# Side-chain swaps in an antibody Fv directed at a YlxR family protein

Target, a YlxR family protein from Thermodesulfobacteriota: MRNPARSSREKQMVRTCVGCGGKFTKSELIRYVWCDSGPVPDPAQRALGRGAYCCKQKKCSDRFLKKRKIWRRVFRLSSDL

Starting antibody Fv: VH: EVQLVESGGGLIQPGGSLRLSCAASGLTFSSSYMHWVRQAPGKGLEWVSVLTTGGDTNYADSVKGRFTISRNNSKNTLYLQMNSLRAEDTAIYYCARQFMFSLGSWGQGTLVTVSS VL: DIQMTQSPSSVSASVGDRVTITCRASQGVSALLAWYQQKPGKAPQLLIYAADNLQSGVPPRFSGSGSGTDFTLTITSLQPEDFASYYCQQGDWDLIFTFGGGTKVEIK

This is the structural model for those sequences.
């Protein structure tokens, strides 16, 4: 392994869609961050904090954003949601 | 309890400027997406602007270029700088905190009247 | 541009009535539609988010449904405190929000 920075960037560019479980590059996904009481979109992908990623397909975002149980897992929240 | 309190409204002539403030408490302000929404007398709600935690903004076409949303996180205060005011800007202005793709918390509003 | 058409613009109803309000988008939107209640002289309050999820503290007589372009708010047994104006709102990941024109629910 000659270039660890390049390898690290490649791993950071791929994320799993929380709606369908598929793997995509970050440019193919909408990033969501936690905002006190719920997920909010981060279209510039620059907000601080843990991110969850979802396909731009409305079906995937609807599944993710309507299922509070998924939120607890992907954002590592307490069980009192 | 989340509280949002707007101030800075008043009577101003067309072409004038006002800056609205929204004091926030009971929330983590620096991690909140904040909005301005307005309502002309006897009319419906009109979205005005959003400010994200990353500093990204968006504006309704009717105010773009004239209004600027900003915040001061150390003061837990959101601002709306309104320049080149017009009669159609007359409205109650609400600040609101985003929850998902909705507005979960609202202030009581401050009235802006733009009239000769 | 997404336009949100809300109907009816007003309805006269009695306590105990079932009231249905519809909101139609000019093109398909996510099931992220919200409903707000606004009493006279007060700020709006979030009632329903993501089409069918009641906000905390909202009585179960309120319900939301729909997807795509057609969304419905239903009050199954109207109470005196429900006489208010109601607004739908859509939002997308570009964070541009659009409200419907509103529905005023009045006492008959």
């Amino acid at each position: 392994m000659r270039n660890p920075a390049r390898s690290s960037r490649e791993k950071q560019m791929v994320r799993t869609c929380v709606g369908c479980g598929g793997k995509f590059t970050k440019s193919e996904l909408i990033r969501y961050v936690w905002c006190d009481s719920g997920p909010v979109p981060d279209p510039a992908q620059r907000a601080l904090g843990r991110g969850a990623y979802c396909c731009k397909q409305k079906k995937c975002s609807d599944r993710f954003l309507k299922k509070r149980k998924i939120w607890r897992r992907v954002f590592r929240l307490s069980s009192d949601l | 309890e989340v509280q949002l309190v707007e101030s800075g409204g008043g009577l101003i002539q067309p072409g004038g400027s006002l800056r609205l403030s929204c004091a926030a408490s009971g929330l983590t302000f620096s991690s909140s997406y904040m909005h301005w929404v307005r309502q002309a007398p006897g009319k419906g709600l009109e979205w005005v602007s959003v400010l994200t935690t990353g500093g990204d903004t968006n504006y309704a076409d009717s105010v773009k270029g004239r209004f600027t949303i900003s915040r001061n996180n150390s003061k837990n205060t959101l601002y709306l700088q309104m320049n080149s005011l017009r009669a159609e800007d007359t409205a109650i202005y609400y600040c609101a905190r985003q929850f998902m793709f909705s507005l979960g918390s609202w202030g009581q509003g401050t009235l802006v009247t733009v009239s000769s | 541009d997404i336009q949100m058409t809300q109907s009816p613009s007003s309805v006269s109803a009695s306590v105990g009535d079932r009231v249905t309000i519809t909101c139609r988008a000019s093109q398909g939107v996510s099931a992220l539609l919200a409903w707000y209640q606004q009493k006279p002289g007060k700020a709006p309050q979030l009632l329903i988010y993501a089409a069918d999820n009641l906000q905390s503290g909202v009585p179960p007589r309120f319900s939301g449904s729909g997807s795509g372009t057609d969304f419905t708010l239903t009050i199954t047994s109207l109470q005196p405190e429900d006489f208010a104006s109601y607004y739908c709102q859509q939002g997308d990941w570009d964070l541009i929000f659009t409200f419907g024109g509103g529905t005023k629910v009045e006492i008959k």

The site spans target strands (I30, Y32, P39 to P41), loops (D36, S37, D42 to R46) and helices (K58, D62, L65, K66, W71). At the start, heavy-chain Y33 and CDR-H3 cover much of its nonpolar surface, while the light chain meets I30, P41 and the helices. Numbering is sequential along each chain. All structures and binding effects here are computed predictions, not laboratory measurements.

## Light-chain Y49D, D52W and L95W

This variant is predicted to engage the target far less strongly than the starting design, the initial running best. D52 had formed a salt bridge with target K66, L95 had rested on target P41, and Y49 had grazed target R68. The variant cannot be placed reliably, so its contacts offer no explanation.

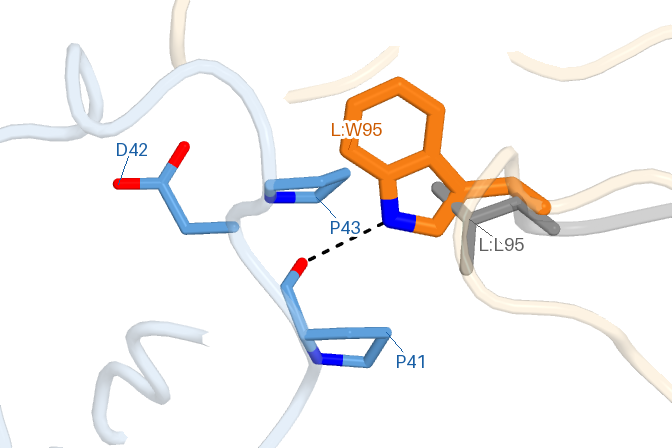
Light-chain L95W near target P41 and P43, with the old side chain gray, the new one orange and target residues blue. Only one of the repeated predictions is pictured each time, with dashes for its possible hydrogen bonds; the text counts only contacts that most of the models share.

## Heavy-chain M100L and F101W, light-chain D52Q

With these swaps, the binder is expected to bind much less tightly. M100 had lain against target L65 and W71, and F101 against target Y32, P41 and L65. Branching or added bulk may fit poorly here, and glutamine lacks D52's charge, but no dependable structure separates these possibilities.

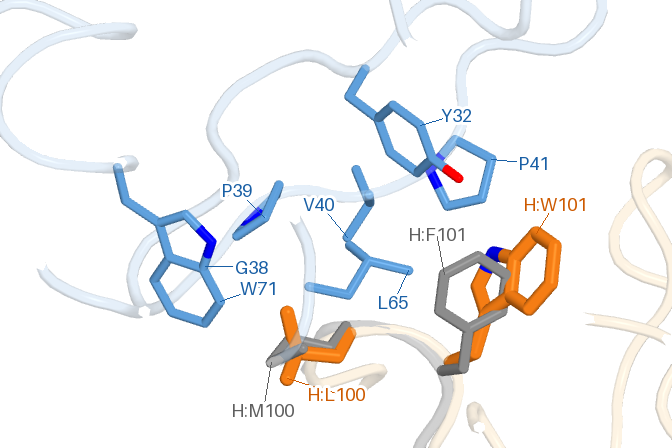
Heavy-chain M100L and F101W among target Y32, P41, L65 and W71.

## Heavy-chain S32R, Q98F and F101L

Per the model, this trio probably boosts affinity. Where serine only brushed the target, R32 forms a salt bridge with its D36. F98 extends glutamine's contact with target V40 to P41, suiting that nonpolar strand. These gains seem to outweigh L101's looser hold on target P41 and L65. Light-chain CDR-L1 also gains contact with target D62, and all three swaps are carried forward.

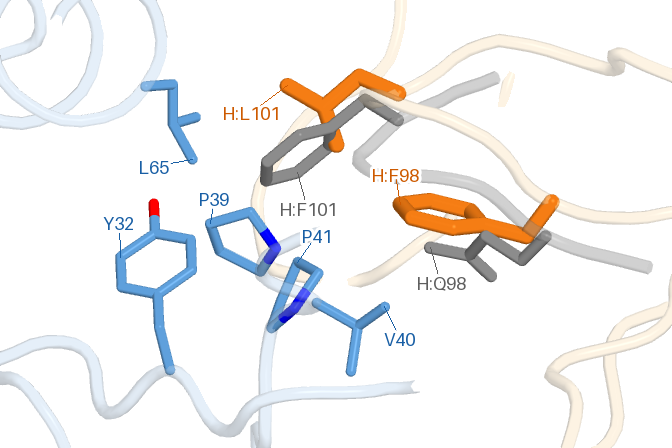
Heavy-chain Q98F and F101L beside target V40, P41 and L65.

## Heavy-chain R32N, light-chain W93F

Once these swaps are introduced, the predicted interaction weakens. N32 hydrogen-bonds to target D36 but cannot pair charges with it. F93 keeps target I30 and reaches Y32 and S61, yet gives up P43. Either loss could matter.

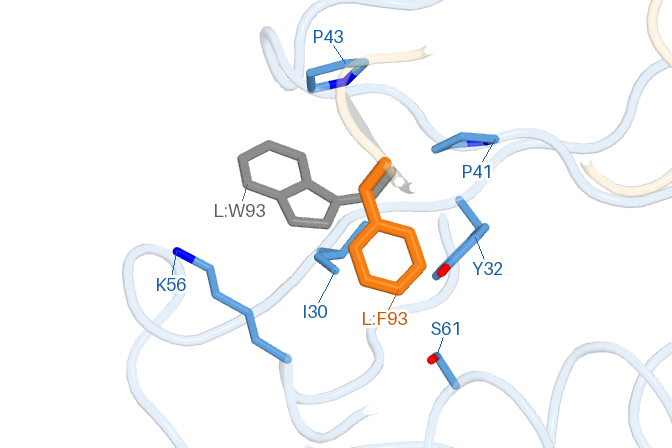
Light-chain W93F near target I30, Y32, P43 and S61.

## Light-chain L32R and A50T

The variant is modelled as engaging the target less strongly than the running best. L32 had nestled against target D62 and L65, whereas arginine hardly reaches D62 despite its opposite charge. T50 loses alanine's backbone hydrogen bond to target K66. Nonpolar contact may serve this helix better than added charge.

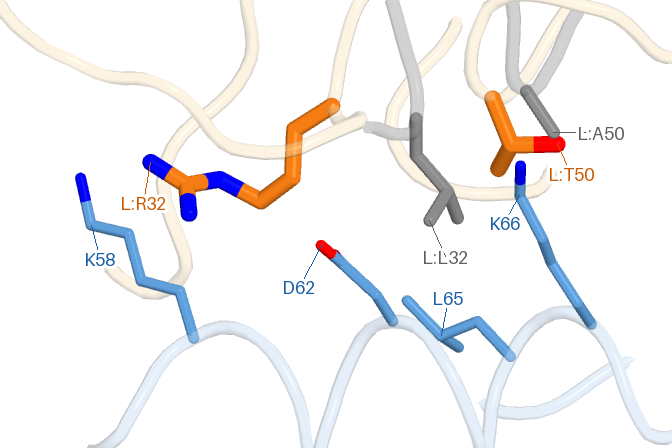
Light-chain L32R and A50T facing target D62, L65 and K66.

## Heavy-chain F99D, light-chain G28W and W93I

With these changes, weaker binding is expected. D99 hydrogen-bonds to target S37, which phenylalanine only skimmed, but brings a negative charge near target D36. The smaller I93 holds target I30 and drops P43. W28's new contact with target K58 apparently does not compensate.

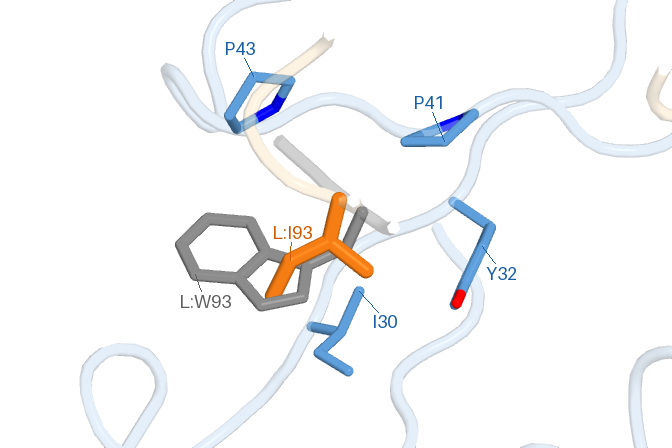
Light-chain W93I beside target I30, P41 and P43.

## Heavy-chain R32L and Y33D, light-chain Y49D

Per the model, these swaps probably lower affinity sharply, and no reliable complex emerges. Leucine cannot keep R32's salt bridge to target D36. Aspartate lacks the ring with which Y33 covered target V40 and P41 while hydrogen-bonding to the P41 backbone. The share due to Y49D is unknown.

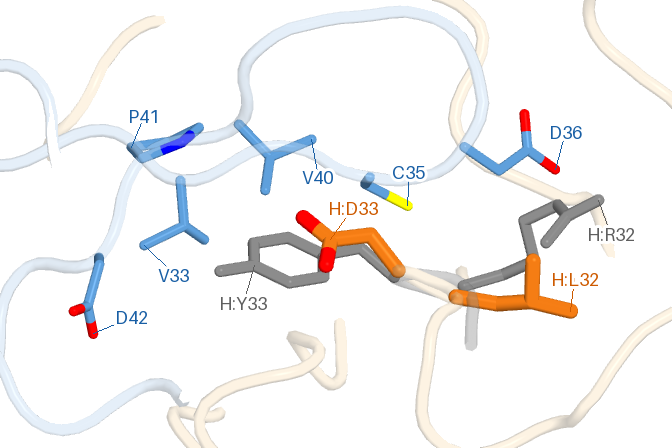
Heavy-chain R32L and Y33D near target D36, V40 and P41.

## Heavy-chain G54A and G104D, light-chain I96R

Once these are introduced, the computed interaction strengthens. Glycine had scarcely met target R46, but A54 lies against R46 and A47 and makes a backbone hydrogen bond to R46. Positions 104 and 96 have no lasting target contact before or after. A54 is the visible explanation, though indirect effects remain possible, and all three join the running best.

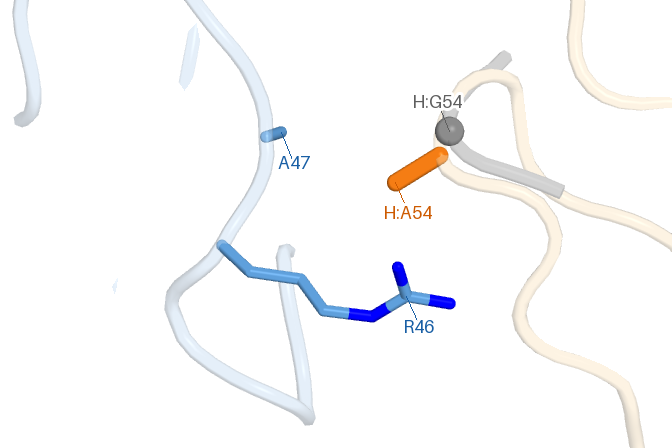
Heavy-chain G54A next to target R46 and A47.

## Heavy-chain R32S and Y33F, light-chain W93Y

This variant is predicted to engage the target far less strongly than the running best. S32 forfeits the salt bridge to target D36. F33 still covers target V40 and P41 but has no hydroxyl for the backbone hydrogen bond. Y93 retains target I30 without P43, and the three losses plausibly add up.

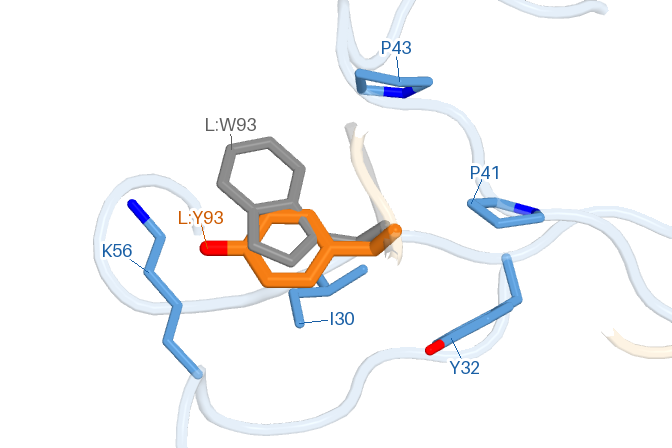
Light-chain W93Y near target I30 and P43.

## Heavy-chain F99Y, light-chain D92G

With this pair, the binder is expected to bind much less tightly. Y99 gains a hydrogen bond and closer contact with target S37, but G92 abandons a salt bridge to target K58. Light-chain S30 also loses its hydrogen bond to target D62, so a weakened hold on the helix may dominate.

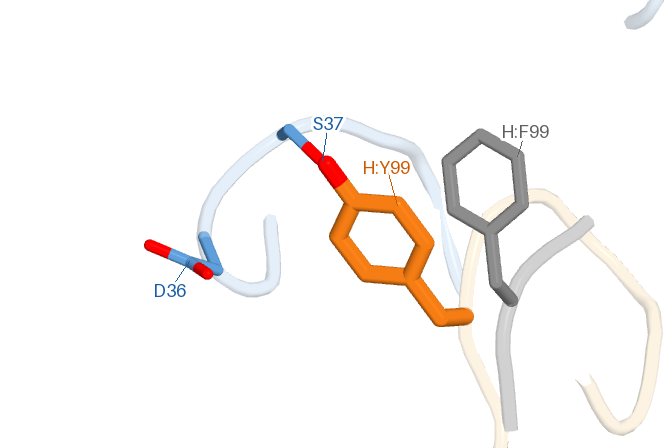
Heavy-chain F99Y beside target D36 and S37.

## Heavy-chain F99H, light-chain S30D

Per the model, these swaps probably reduce affinity. H99 sits closer against target S37 than phenylalanine did. D30 hydrogen-bonds to target S61 instead of D62, perhaps because the two carboxylates repel, and light-chain A50 loses its bond to target K66.

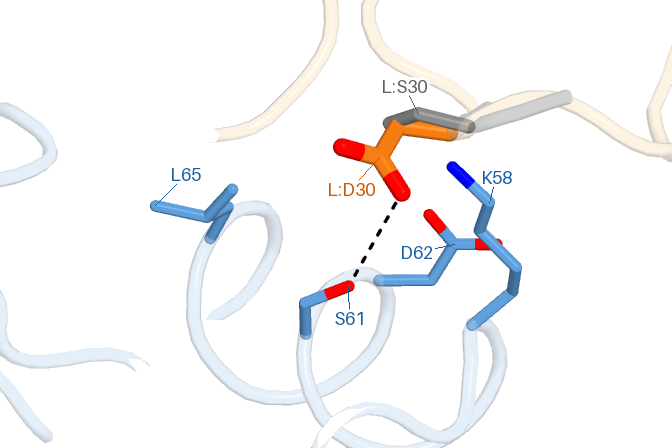
Light-chain S30D near target S61 and D62.

## Heavy-chain Y33F and F99W, light-chain L95H

Once these swaps are made, the predicted interaction weakens greatly, leaving the binder's placement uncertain. F33 again lacks the hydroxyl that bonds to target P41. Histidine puts a polar ring where L95 met target P41 and P43, and W99 adds bulk near target S37. None can be singled out.

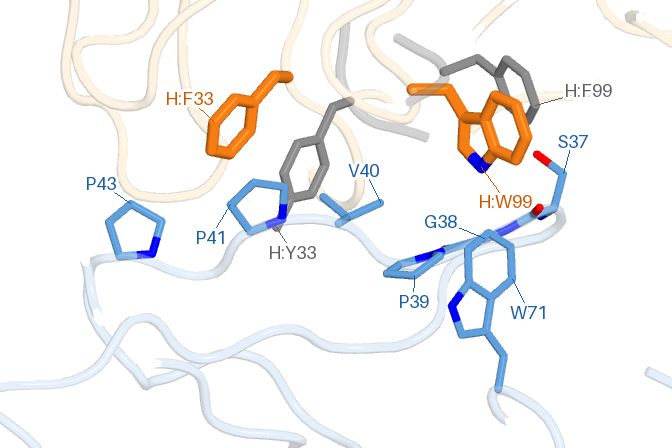
Heavy-chain Y33F and F99W near target S37, V40 and P41.

## Heavy-chain R32K, light-chain L95W

The variant is computed to engage the target far less strongly than the running best. K32 preserves the salt bridge to target D36, losing only contact with C35, and W95 still meets target P41 and P43. The contacts do not explain so large a drop, though tryptophan may be too bulky for leucine's place.

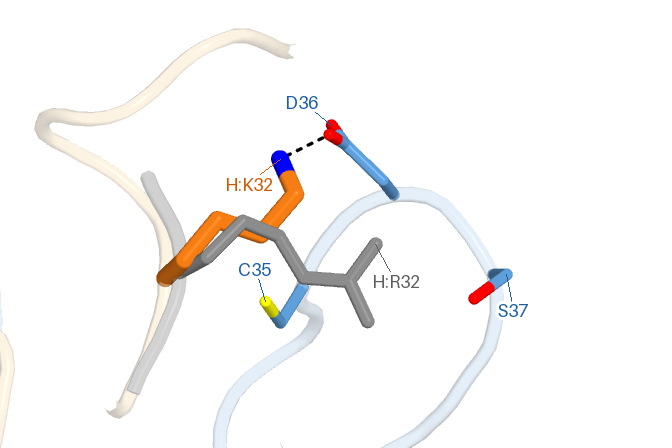
Heavy-chain R32K beside target C35 and D36.

## Light-chain V29L and L95Y

With these swaps, much weaker binding is expected, and no trustworthy arrangement results. V29 had only grazed target K58, while L95 lay against target P41 and P43. Another ring at 95 accompanies a large loss, suggesting a preference for leucine's shape, although V29L could also disturb its own loop.

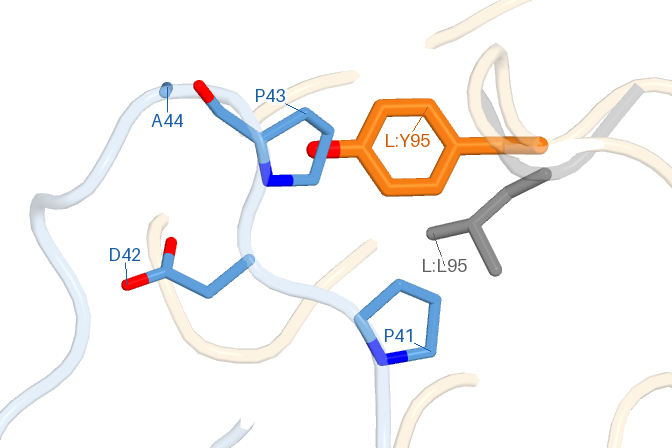
Light-chain L95Y near target P41 and P43.

## Heavy-chain Y33K and F98M, light-chain G28Y

Per the model, this set probably lowers affinity steeply. Both rings that covered target V40 and P41 give way to flexible chains, one charged, and Y28 adds bulk near target K58. Uncovering the strand is a plausible cause, but the variant's structure is too uncertain to confirm it.

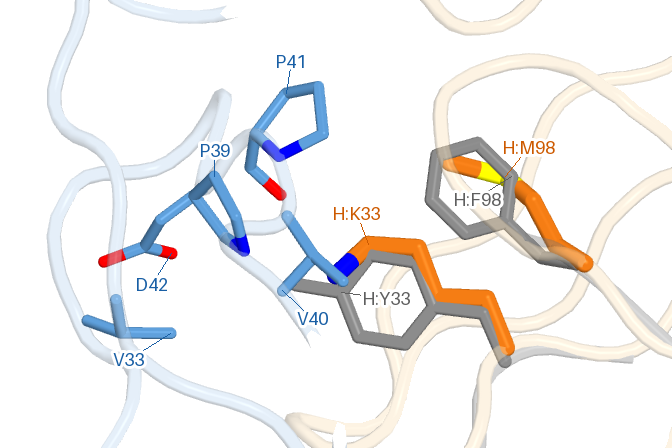
Heavy-chain Y33K and F98M near target V40 and P41, with the variant laid onto the earlier design's pose.

## Light-chain G28K and D52P

Once these are introduced, the predicted interaction persists about unaltered. K28, like glycine, only skims target K58. P52 gives up the salt bridge to target K66 and light-chain A50 loses its bond there, while heavy-chain M100 regains target L65. The K66 bonds thus seem dispensable or replaceable. Neither swap is kept.

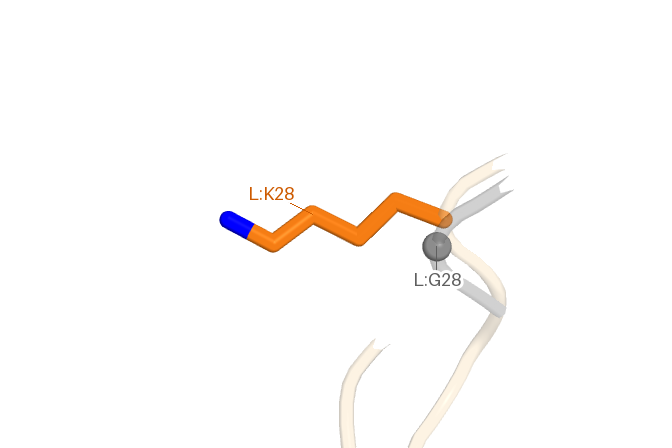
Light-chain G28K, with no target residue close enough to be drawn.

## Heavy-chain F98E, light-chain W93V and D94L

This variant is predicted to engage the target less strongly than the running best. E98 loses target V40 and hardly meets P41, as might be expected of a charge beside a nonpolar strand. V93 touches target I30 and P41 but not P43, which position 94 only brushes before and after. The light-chain D92 salt bridge to target K58 also disappears.

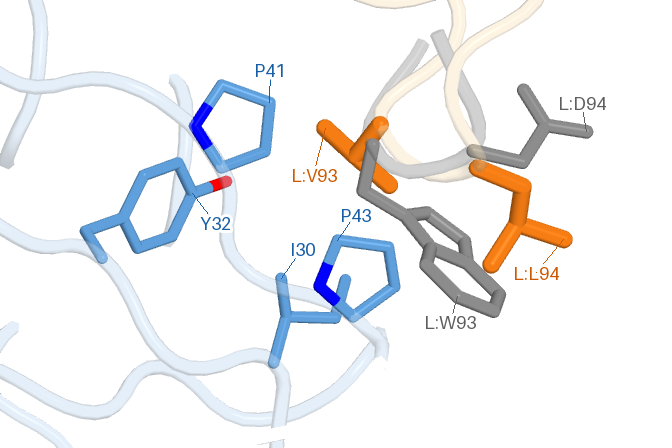
Light-chain W93V and D94L near target I30, P41 and P43.

## Heavy-chain L101F, light-chain L32M

With this pair, the binder is expected to bind more tightly. Restored F101 rests on target P41 and L65, where leucine had only grazed P41, so the earlier F101L may have been a cost masked by its companions. M32 keeps leucine's contacts with target L65 and K66. Neither swap is tested alone, and both are carried forward.

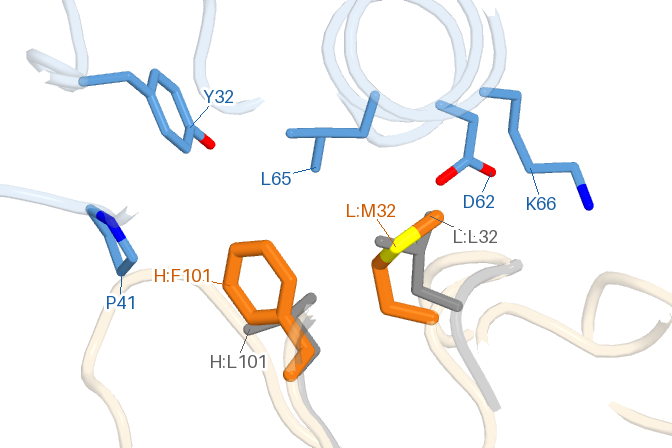
Heavy-chain L101F and light-chain L32M near target P41, L65 and K66.

## The resulting design

The last variant is the best overall, with a confidently modelled interface and far stronger predicted binding than the start. It carries heavy-chain S32R, G54A, Q98F and G104D, and light-chain L32M and I96R.

Final sequence: VH: EVQLVESGGGLIQPGGSLRLSCAASGLTFSSRYMHWVRQAPGKGLEWVSVLTTAGDTNYADSVKGRFTISRNNSKNTLYLQMNSLRAEDTAIYYCARFFMFSLDSWGQGTLVTVSS VL: DIQMTQSPSSVSASVGDRVTITCRASQGVSAMLAWYQQKPGKAPQLLIYAADNLQSGVPPRFSGSGSGTDFTLTITSLQPEDFASYYCQQGDWDLRFTFGGGTKVEIK

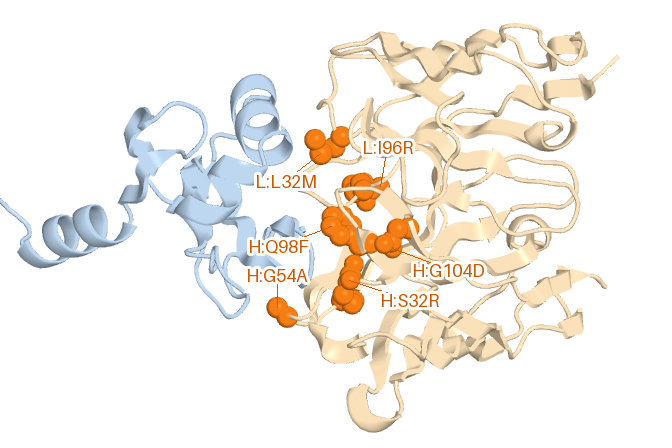
The final complex, with the target pale blue, the binder pale orange and side chains that differ from the start as orange spheres.

## What the target wants from a binder

The predictions favor a nonpolar core around target V40, P41 and L65. Heavy-chain Y33 supplies a ring and a hydrogen bond, and phenylalanines at heavy-chain 98 and 101 extend the cover. On the light chain, leucine suits position 95, methionine or leucine suits 32, and only tryptophan among the residues tried at 93 spans target I30 and P43.

Around this core, they favor complementary charges: heavy-chain R32 with target D36, heavy-chain D56 (never varied) with target R46, and light-chain D92 with target K58. A small alanine at heavy-chain 54 fits against target R46 and A47. The light-chain D52 bridge to target K66 appears less important.

Since swaps always come in groups, the cautions are inferences. The predictions argue against replacing heavy-chain Y33 or F99, putting rings at light-chain 95, introducing charge against the nonpolar core, and placing acids beside target D36 or D62.